Side-chain changes in an antibody Fv modelled against a retroviral-like aspartic protease

The binder covers a surface of strands, loops and a short helical stretch on the retroviral-like aspartic protease of a Spirochaetota bacterium. All structures here are computed, and every effect on binding is a judgment drawn from a prediction model's assessment of the interface, not a measurement.

Target: MKQKYHLPCINRYGEVIMALLEKEVTIKGLKGSKIVRALFDSGASYSCIRRSVAEQISMLEQLEEPMEFATADEGTYVRADHVVHLSFFFPDTKRRFTDEFMVLETLSEDLIIGAVTMQKWKIRLDFDTEEVLYDKKMHKLRL

Starting Fv: VH: QVQLVETGGGLVQPGGSLRLSCEASEIDFAASEMTWVRQAPGKGLEWVSLIGPLGSTSLSDSLKGRFTVSRDNSKNTMNLEMNSLRAGDTAVYYCARPSPESPDAMDVWGQGTTVTVSS VL: AIQLTQSPSSLSASVGDRVTITCQATHDTSVSVNWYQQKPGKAPKLLIYDDDDLQTGVPSRFSGSGFGTTFTFTISSLQPEDIATYFCHQNDFPIGIFGPGTKVEIK

In silico complex, binder last:
Amino acid sequence: MKQKYHLPCINRYGEVIMALLEKEVTIKGLKGSKIVRALFDSGASYSCIRRSVAEQISMLEQLEEPMEFATADEGTYVRADHVVHLSFFFPDTKRRFTDEFMVLETLSEDLIIGAVTMQKWKIRLDFDTEEVLYDKKMHKLRL
Amino acid sequence: QVQLVETGGGLVQPGGSLRLSCEASEIDFAASEMTWVRQAPGKGLEWVSLIGPLGSTSLSDSLKGRFTVSRDNSKNTMNLEMNSLRAGDTAVYYCARPSPESPDAMDVWGQGTTVTVSS
Amino acid sequence: AIQLTQSPSSLSASVGDRVTITCQATHDTSVSVNWYQQKPGKAPKLLIYDDDDLQTGVPSRFSGSGFGTTFTFTISSLQPEDIATYFCHQNDFPIGIFGPGTKVEIK
């Protein structure tokens, strides 16, 4: 089955052309961690990371088949042939979030969080308040 | 009702090979991480592998080179290819999937398939 | 990589007793602990996730807590159907780790 994937927030050159909600996160892989600016795009099919960032913190895995993502420029797409599994952390909680990130050669931002990741972790975007909403998992108080 | 069913277990000689399958029903398999966990007779649970929706894999270090995990999203199946089997690989093999409430926890388990490595 | 230990390795208690099992991680990765029950011949069953959240359908006599590298699992009033082995678990993604288990029996 050939499925079509989308990255509507970027143009053919990997440049972000859309105003998106942002949050600073710490990403962690097998080799280390890094603080990055994450952009949240519910129109992106999968989460993505720039290769130069991913290689600093983890080992990349080759996809069995490369995946192509339609960009904002009609008729164009970007290609990922590697994936990386990473944890990410919001600054106000110790809760660990995880997913697979598609590795892109050219991307103007470090990290894009897409629909699959937001659905997995029930992350919601509130555009009226300009907030990224997630369960912080407070320290346990037995009431 | 969500169900996971393992198949492919059996008796095999040392050095032999087996392929286990886990078939999922009533879940969005293509969006799910899937896990293999094994349990030797009378022993505890041992994590074997994880496979992500996009085919990224992780295997226990002691099993690399001998076991391969894969998935076929069109059939809602996860597979475990086991080669160069040893007596120490004798176990019940379970597949499991993450909870919608907490993706780090596994809320659905199969009943397991038994692999016996013996002359 | 993280390792988990459990204490005690086994215990015997009377019906109605309070039972406590401790899971200890070798270092703090900020990862929550999950607890599974396994009865003889059966697959594991999730009881507690994210340290202290009760899985749907699990009786309220089961509870969990955790702080730092120490996590506890409690059965407030042991019942005959609670005879099982209990495992703690952390998913230090992409690597899953289980504790060695605690066998609970009735005196």
């Amino acid at each position: 089955m050939k499925q079509k994937y989308h990255l509507p927030c970027i143009n053919r050159y990997g440049e972000v052309i859309m105003a998106l909600l942002e949050k600073e996160v710490t990403i962690k892989g097998l080799k280390g961690s890094k603080i990055v600016r994450a952009l949240f795009d519910s129109g992106a099919s999968y989460s993505c990371i720039r290769r130069s960032v991913a290689e600093q913190i983890s080992m990349l895995e080759q996809l069995e088949e490369p995946m192509e993502f339609a960009t904002a420029d009609e008729g164009t797409y970007v290609r990922a042939d590697h994936v990386v599994h990473l944890s990410f952390f919001f600054p106000d909680t110790k809760r660990r979030f995880t997913d697979e990130f598609m590795v892109l050669e050219t991307l103007s931002e470090d990290l894009i969080i897409g629909a699959v990741t937001m659905q997995k972790w029930k992350i919601r975007l509130d555009f009226d308040t300009e907030e990224v909403l997630y369960d912080k998992k407070m320290h346990k108080l037995r009431l | 009702q969500v169900q996971l069913v393992e198949t492919g277990g059996g008796l095999v000689q040392p050095g032999g090979s087996l392929r286990l399958s886990c078939e999922a029903s009533e879940i969005d398999f293509a969006a799910s991480e899937m896990t293999w966990v094994r349990q030797a007779p009378g022993k505890g649970l041992e994590w074997v592998s994880l496979i992500g929706p996009l085919g990224s894999t992780s295997l226990s270090d002691s099993l690399k080179g001998r076991f391969t995990v894969s998935r076929d999203n069109s059939k809602n199946t996860m597979n475990l290819e086991m080669n160069s089997l040893r007596a120490g690989d004798t176990a019940v093999y379970y597949c499991a999937r993450p909870s919608p409430e907490s993706p780090d926890a596994m809320d659905v388990w199969g009943q397991g398939t038994t692999v016996t490595v013996s002359s | 990589a993280i390792q988990l230990t459990q204490s005690p390795s086994s215990l015997s208690a009377s019906v109605g007793d309070r039972v406590t099992i401790t899971c200890q991680a070798t270092h703090d990765t900020s990862v929550s602990v999950n607890w599974y029950q396994q009865k003889p011949g059966k697959a594991p069953k999730l009881l507690i996730y994210d340290d202290d959240d009760l899985q749907t359908g699990v009786p309220s006599r089961f509870s969990g807590s955790g702080f730092g590298t120490t996590f506890t699992f409690t059965i407030s009033s042991l019942q005959p159907e609670d005879i099982a082995t209990y495992f703690c678990h952390q998913n230090d993604f992409p690597i899953g780790i289980f504790g060695p288990g605690t066998k609970v029996e009735i005196k």

Binder residues are marked HC (heavy chain) or LC (light chain), and unmarked residues belong to the target. Numbering is sequential along each chain and follows no antibody scheme.

The first design is LC Ser30Asp/Pro94Val, at positions that rest against Lys94 and Leu30, respectively. By the model's reckoning, it binds about as well as the starting Fv, which is retained. The valine still touches Leu30 and the aspartate forms a salt bridge with Lys94, a gain perhaps offset by the loss of LC Asn91's backbone hydrogen bond to Arg96.

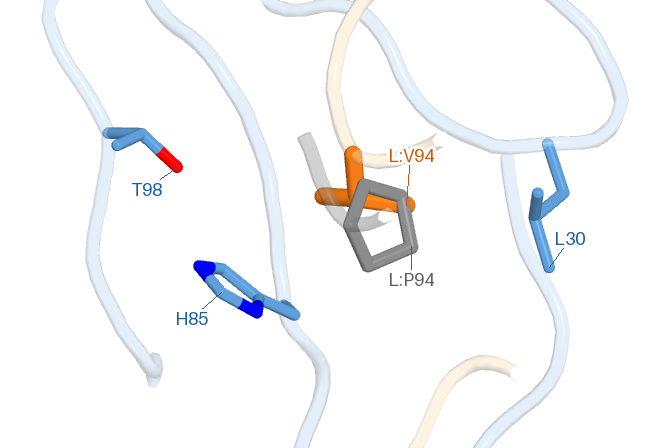
LC Pro94Val beside Leu30, His85 and Thr98, with the old side chain gray, the new one orange and target residues blue. Each close-up shows one of several predicted models, with close polar atoms joined by dashes; the description keeps to bonds found in a majority of the models.

HC Gly52Asp/Asp104Met replaces a glycine that grazes His85 and Glu100 and an aspartate paired with Arg96. With these swapped in, predicted binding ends up far weaker. The model finds no reliable pose. Repulsion from Glu100 and loss of the Arg96 salt bridge are both plausible causes.

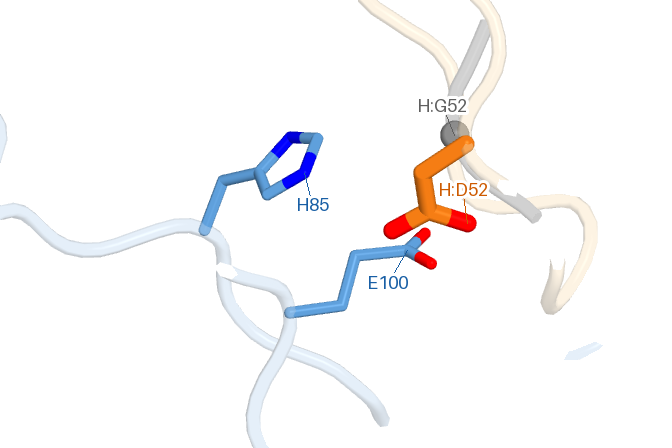
HC Gly52Asp laid onto the earlier pose, near His85 and Glu100.

HC Pro100Glu with LC Pro94Leu alters one proline that has no stable contact and another that lies against Leu30. The computational call is neutral. The glutamate only brushes Lys122, while the leucine meets His85 instead of Leu30, apparently an even trade.

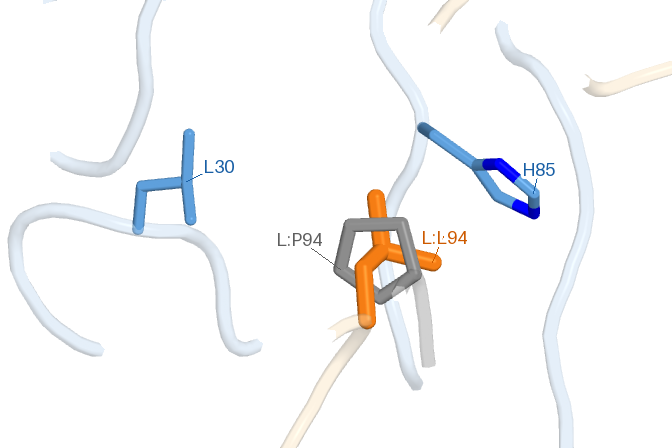
LC Pro94Leu with Leu30 and His85.

HC Leu54Phe/Ser56Pro lies in CDR-H2. The leucine sits against Tyr46, Met67, Glu100 and Met102, and the serine hydrogen-bonds to His85 and Glu100. Adding these changes is expected to weaken binding. The phenylalanine reaches Leu63 and the proline reaches Glu61 and Val83, but both positions lose their backbone hydrogen bonds to Glu100. Proline, being rigid and lacking an amide hydrogen, is a likely cause.

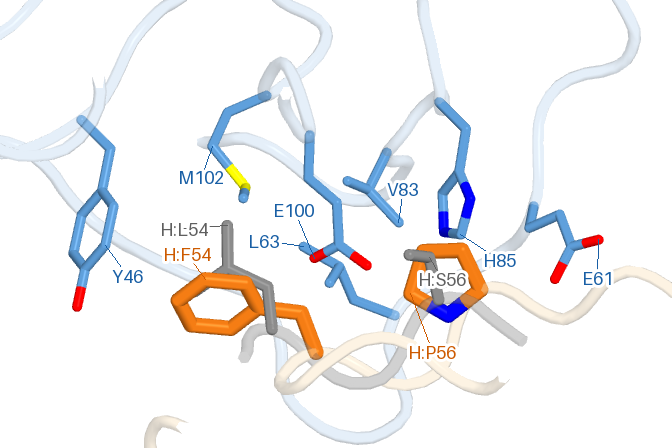
HC Leu54Phe/Ser56Pro among Tyr46, Leu63, His85, Glu100 and Met102.

HC Glu101Met with LC Asp51Ser removes two acids, the first paired with Lys122 and the second just within reach of Lys140. Predicted binding is essentially no different from that of the starting Fv. Neither new residue holds a contact, which suggests that the Lys122 salt bridge contributes little.

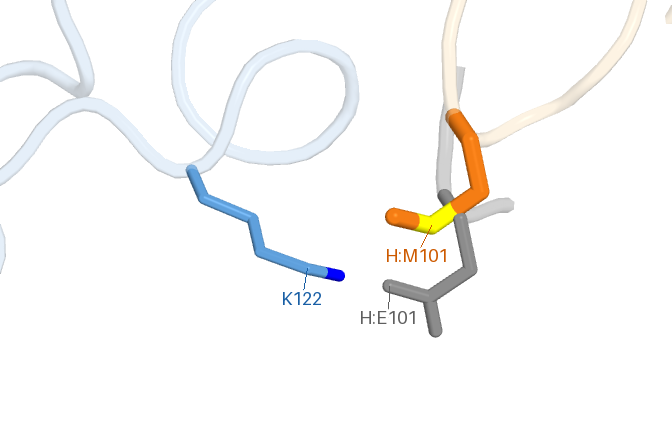
HC Glu101Met with Lys122.

HC Leu54Phe/Ser56Ala/Pro103Ala revisits the two CDR-H2 residues bonded to Glu100 and replaces a CDR-H3 proline lying on Lys120 and Trp121. The model reckons this a stronger binder, and it becomes the best design so far. Both backbone bonds to Glu100 survive, the phenylalanine keeps the leucine's partners, and HC Ala56 fits against Val83 and His85. HC Ala103 makes a backbone bond to Arg96, while HC Pro100 takes over Lys120 and Trp121. A larger hydrophobic group on an undisturbed backbone may explain the gain, though no single change can be credited.

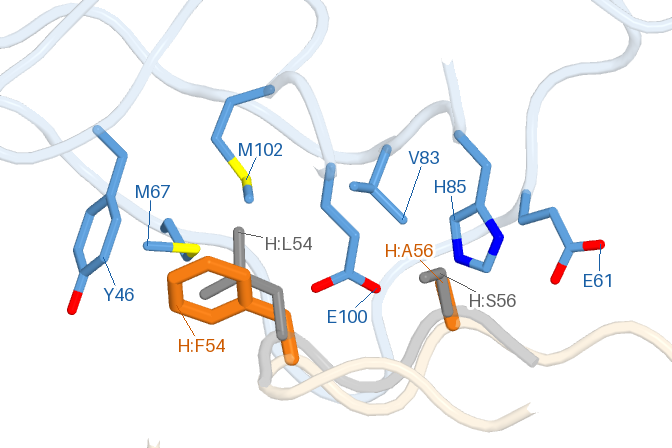
HC Leu54Phe/Ser56Ala among Tyr46, Met67, Val83, His85, Glu100 and Met102.

LC Asn91Lys/Phe93Ala alters CDR-L3, where the asparagine contacts Arg96 and the phenylalanine covers His85, Leu86 and Thr98. With this pair in place, the binder comes out weaker in the prediction. The lysine preserves the backbone bond to Arg96, but the alanine scarcely reaches the target, and HC Glu33 loses its salt bridge to Lys120. The missing ring probably leaves a gap.

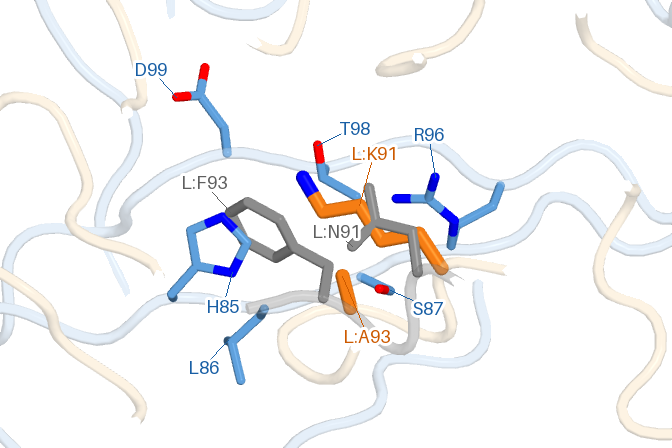
LC Asn91Lys/Phe93Ala facing His85, Leu86, Arg96 and Thr98.

HC Ala56His with LC Asp53Trp enlarges an alanine set against Val83, His85 and Glu100 and an aspartate paired with Lys137. The model calls this a loss for binding. The histidine hydrogen-bonds to Glu61 but gives up packing against Val83 and Glu100, and the tryptophan touches Lys137 without matching its charge. Contacts with Lys120 also disappear, so crowding and lost charge pairing may both contribute.

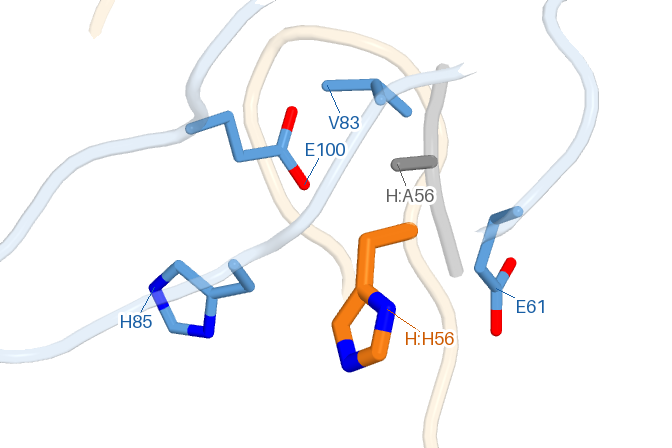
HC Ala56His with Glu61, Val83, His85 and Glu100.

HC Gly52Ala with LC Ser30Phe replaces a glycine that skims Glu100 and a serine that now has no consistent partner. These changes should tighten binding, according to the model, and both are carried forward. The alanine's methyl group meets His85 and Glu100, the phenylalanine lies against Lys94, and HC Glu33 gains a hydrogen bond to His85. Either change may help by filling empty space.

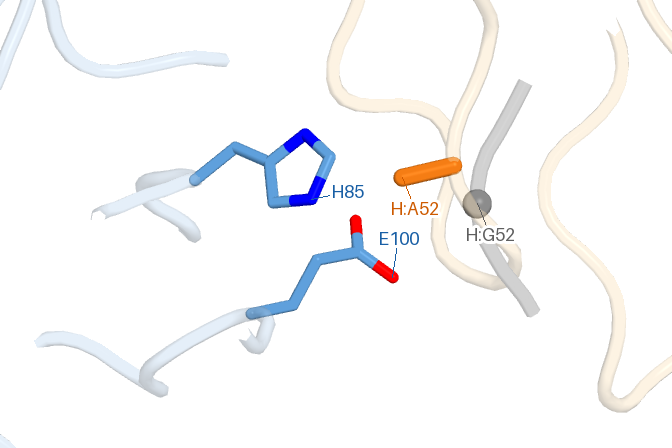
HC Gly52Ala with His85 and Glu100.

HC Pro100Asn with LC Phe93Tyr changes the proline on Lys120 and Trp121 and the ring on His85, Leu86, Ser87 and Arg96. In modelled binding, this variant is level with the best design so far, and it is not adopted. The tyrosine hydrogen-bonds to His85 and reaches Lys28 and Gly29, while the asparagine only grazes Trp121. Gains and losses may cancel.

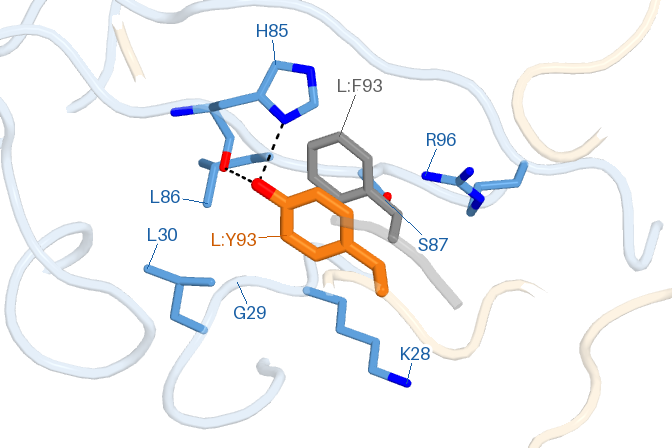
LC Phe93Tyr among Lys28, Gly29, His85, Ser87 and Arg96.

HC Ala56Gln/Asp104Thr with LC Asp52Thr replaces the alanine bonded to Glu100, the aspartate paired with Arg96 and an aspartate at the edge of His139. By the model's estimate, this is a far weaker binder. The glutamine leaves Glu100 to bond with the backbones of Met59 and His85, and HC Gly55 also lets go of Glu100. These losses, together with that of the Arg96 salt bridge, probably outweigh the new bonds.

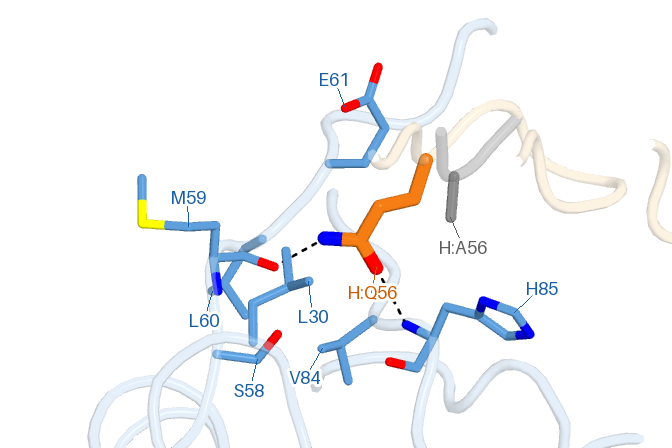
HC Ala56Gln with Met59, Glu61 and His85.

HC Thr57Val/Asp104Val with LC Phe93Gly changes a threonine that brushes Glu61, the acidic partner of Arg96 and the ring over His85. Once these are swapped in, predicted binding ends up much weaker. The pose shifts, all three new residues make only marginal contact, and HC Ala52 parts from His85. Removing the salt bridge and the ring together likely unseats the binder.

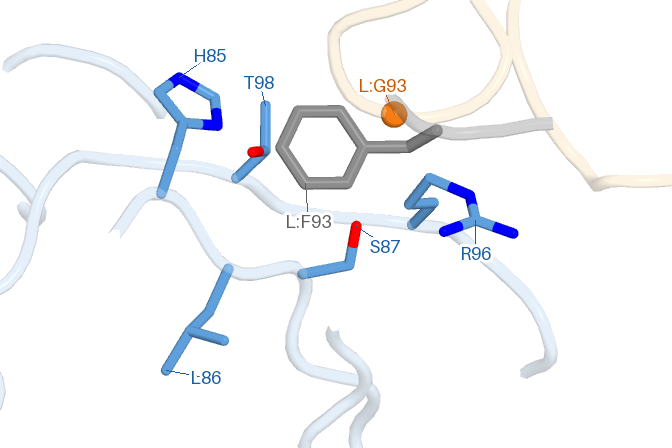
LC Phe93Gly with His85, Leu86, Ser87, Arg96 and Thr98.

HC Phe54Glu is a single change to the ring that lies among Tyr46, Leu63, Met67, Glu100 and Met102. The computed verdict is a large loss for binding. No dependable pose emerges. A carboxylate is presumably ill suited to this mostly hydrophobic patch, where it would also face the negative charge of Glu100.

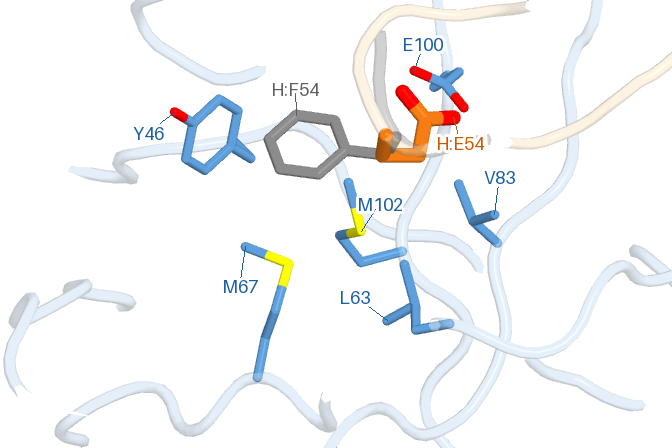
HC Phe54Glu laid onto the earlier pose, among Tyr46, Leu63, Met67, Glu100 and Met102.

HC Pro53Ser/Phe54Asp with LC Asp92Thr replaces a proline glancing off Glu100, the same ring and an aspartate paired with Lys28. Adding these changes is predicted to make binding far weaker. The model cannot place the binder with confidence. An acid at HC position 54 is again the likely problem, although the other changes may add to it.

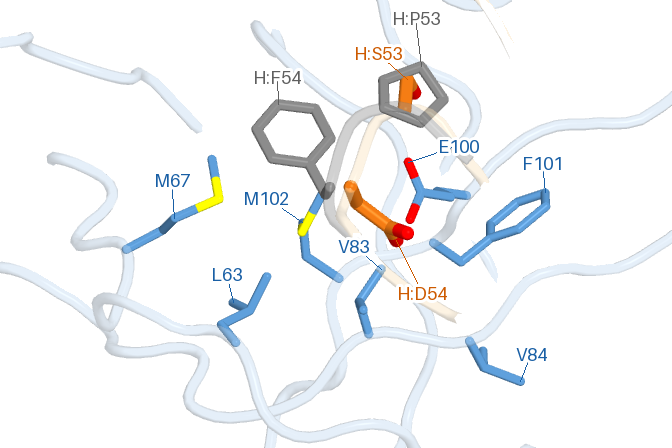
HC Pro53Ser/Phe54Asp laid onto the earlier pose, near Leu63, Met67, Glu100 and Met102.

HC Phe54Met/Ala103Ser exchanges the ring on the hydrophobic patch and an alanine in faint contact with Arg96. This variant is a weaker predicted binder than the best design so far. The methionine keeps the backbone bond and most of the ring's partners but misses Leu63, and the serine has no lasting contact. A flexible chain may fill the patch less well than a broad ring.

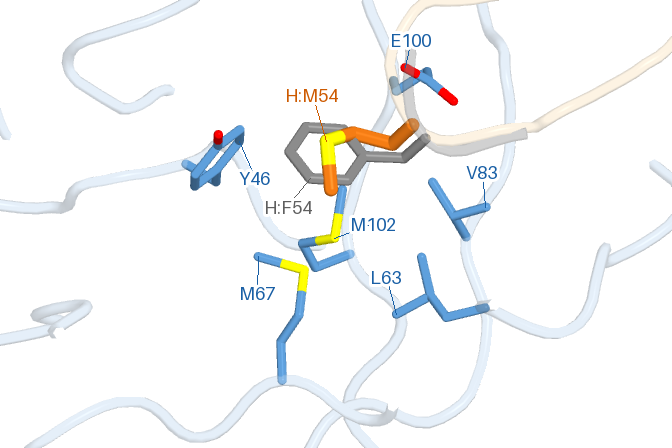
HC Phe54Met among Tyr46, Leu63, Met67, Glu100 and Met102.

HC Pro98Val changes a CDR-H3 residue with no stable target contact. The model judges it a stronger binder, and it becomes the best design so far. The valine also stays clear of the target, but Lys137 gains a backbone bond from LC Asp50 and a salt bridge from LC Asp52. Direct contacts do not explain the result, which may reflect altered loop shape or packing between the chains.

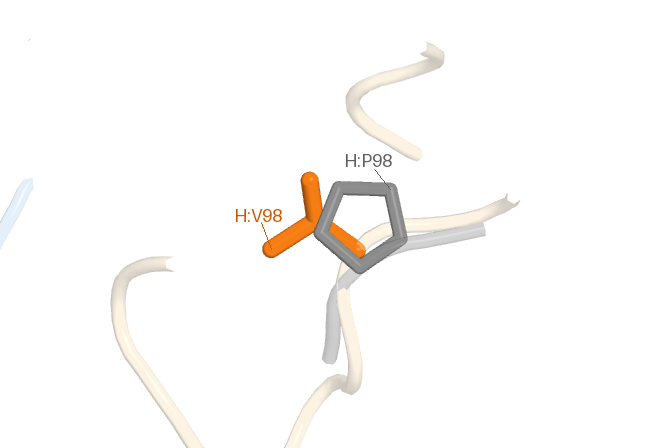
HC Pro98Val, with no target residue close enough to draw.

HC Pro53Arg with LC Asn91Tyr replaces the proline at the fringe of Glu100 and the asparagine with a backbone bond to Arg96. With both swapped in, the binder is predicted to end up weaker. The arginine makes a backbone bond to Glu100 but no salt bridge, and the tyrosine leans on Arg96 without the former bond. The bulkier side chains may fit less well.

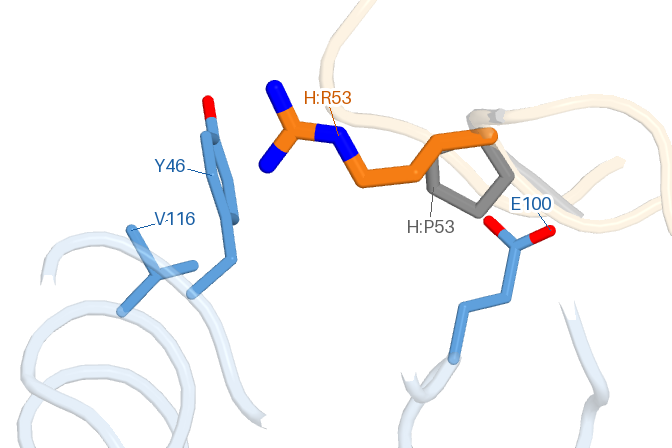
HC Pro53Arg with Tyr46, Glu100 and Val116.

The best design overall carries HC Gly52Ala/Leu54Phe/Ser56Ala/Pro98Val/Pro103Ala and LC Ser30Phe. Its interface is modelled with confidence, and its predicted binding is far better than that of the starting Fv.

Final Fv: VH: QVQLVETGGGLVQPGGSLRLSCEASEIDFAASEMTWVRQAPGKGLEWVSLIAPFGATSLSDSLKGRFTVSRDNSKNTMNLEMNSLRAGDTAVYYCARVSPESADAMDVWGQGTTVTVSS VL: AIQLTQSPSSLSASVGDRVTITCQATHDTFVSVNWYQQKPGKAPKLLIYDDDDLQTGVPSRFSGSGFGTTFTFTISSLQPEDIATYFCHQNDFPIGIFGPGTKVEIK

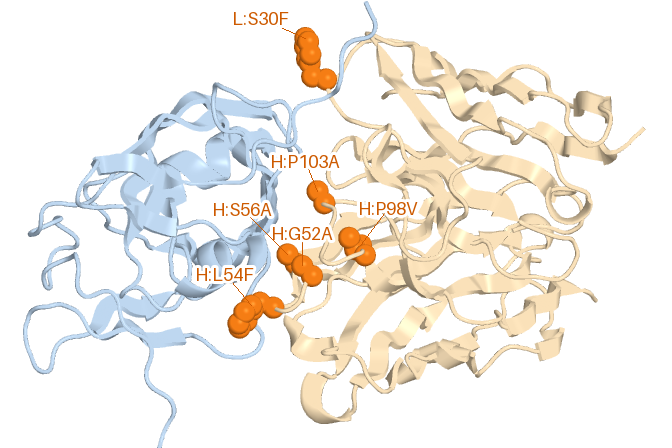
The final complex, with the target pale blue, the binder pale orange and side chains that differ from the start as orange spheres.

The predictions favor a binder anchored by CDR-H2, with phenylalanine at HC 54 on the patch formed by Tyr46, Leu63, Met67, Val83 and Met102. Small alanines at HC 52 and 56 fit against His85 and Glu100, and HC 54 to 56 make backbone hydrogen bonds to Glu100. The favored designs also keep an aromatic ring at LC 93 over His85, and acids facing the target's basic residues: HC Asp104 at Arg96, HC Glu33 at Lys120 and the CDR-L2 aspartates at Lys137. Away from the contacts, valine is preferred to proline at HC 98.

The clearest thing to avoid is an acid at HC 54. The predictions also disfavor designs with an acid at HC 52, proline or a large residue at HC 56, no aspartate at HC 104 or no ring at LC 93, although each of these appears only alongside other changes.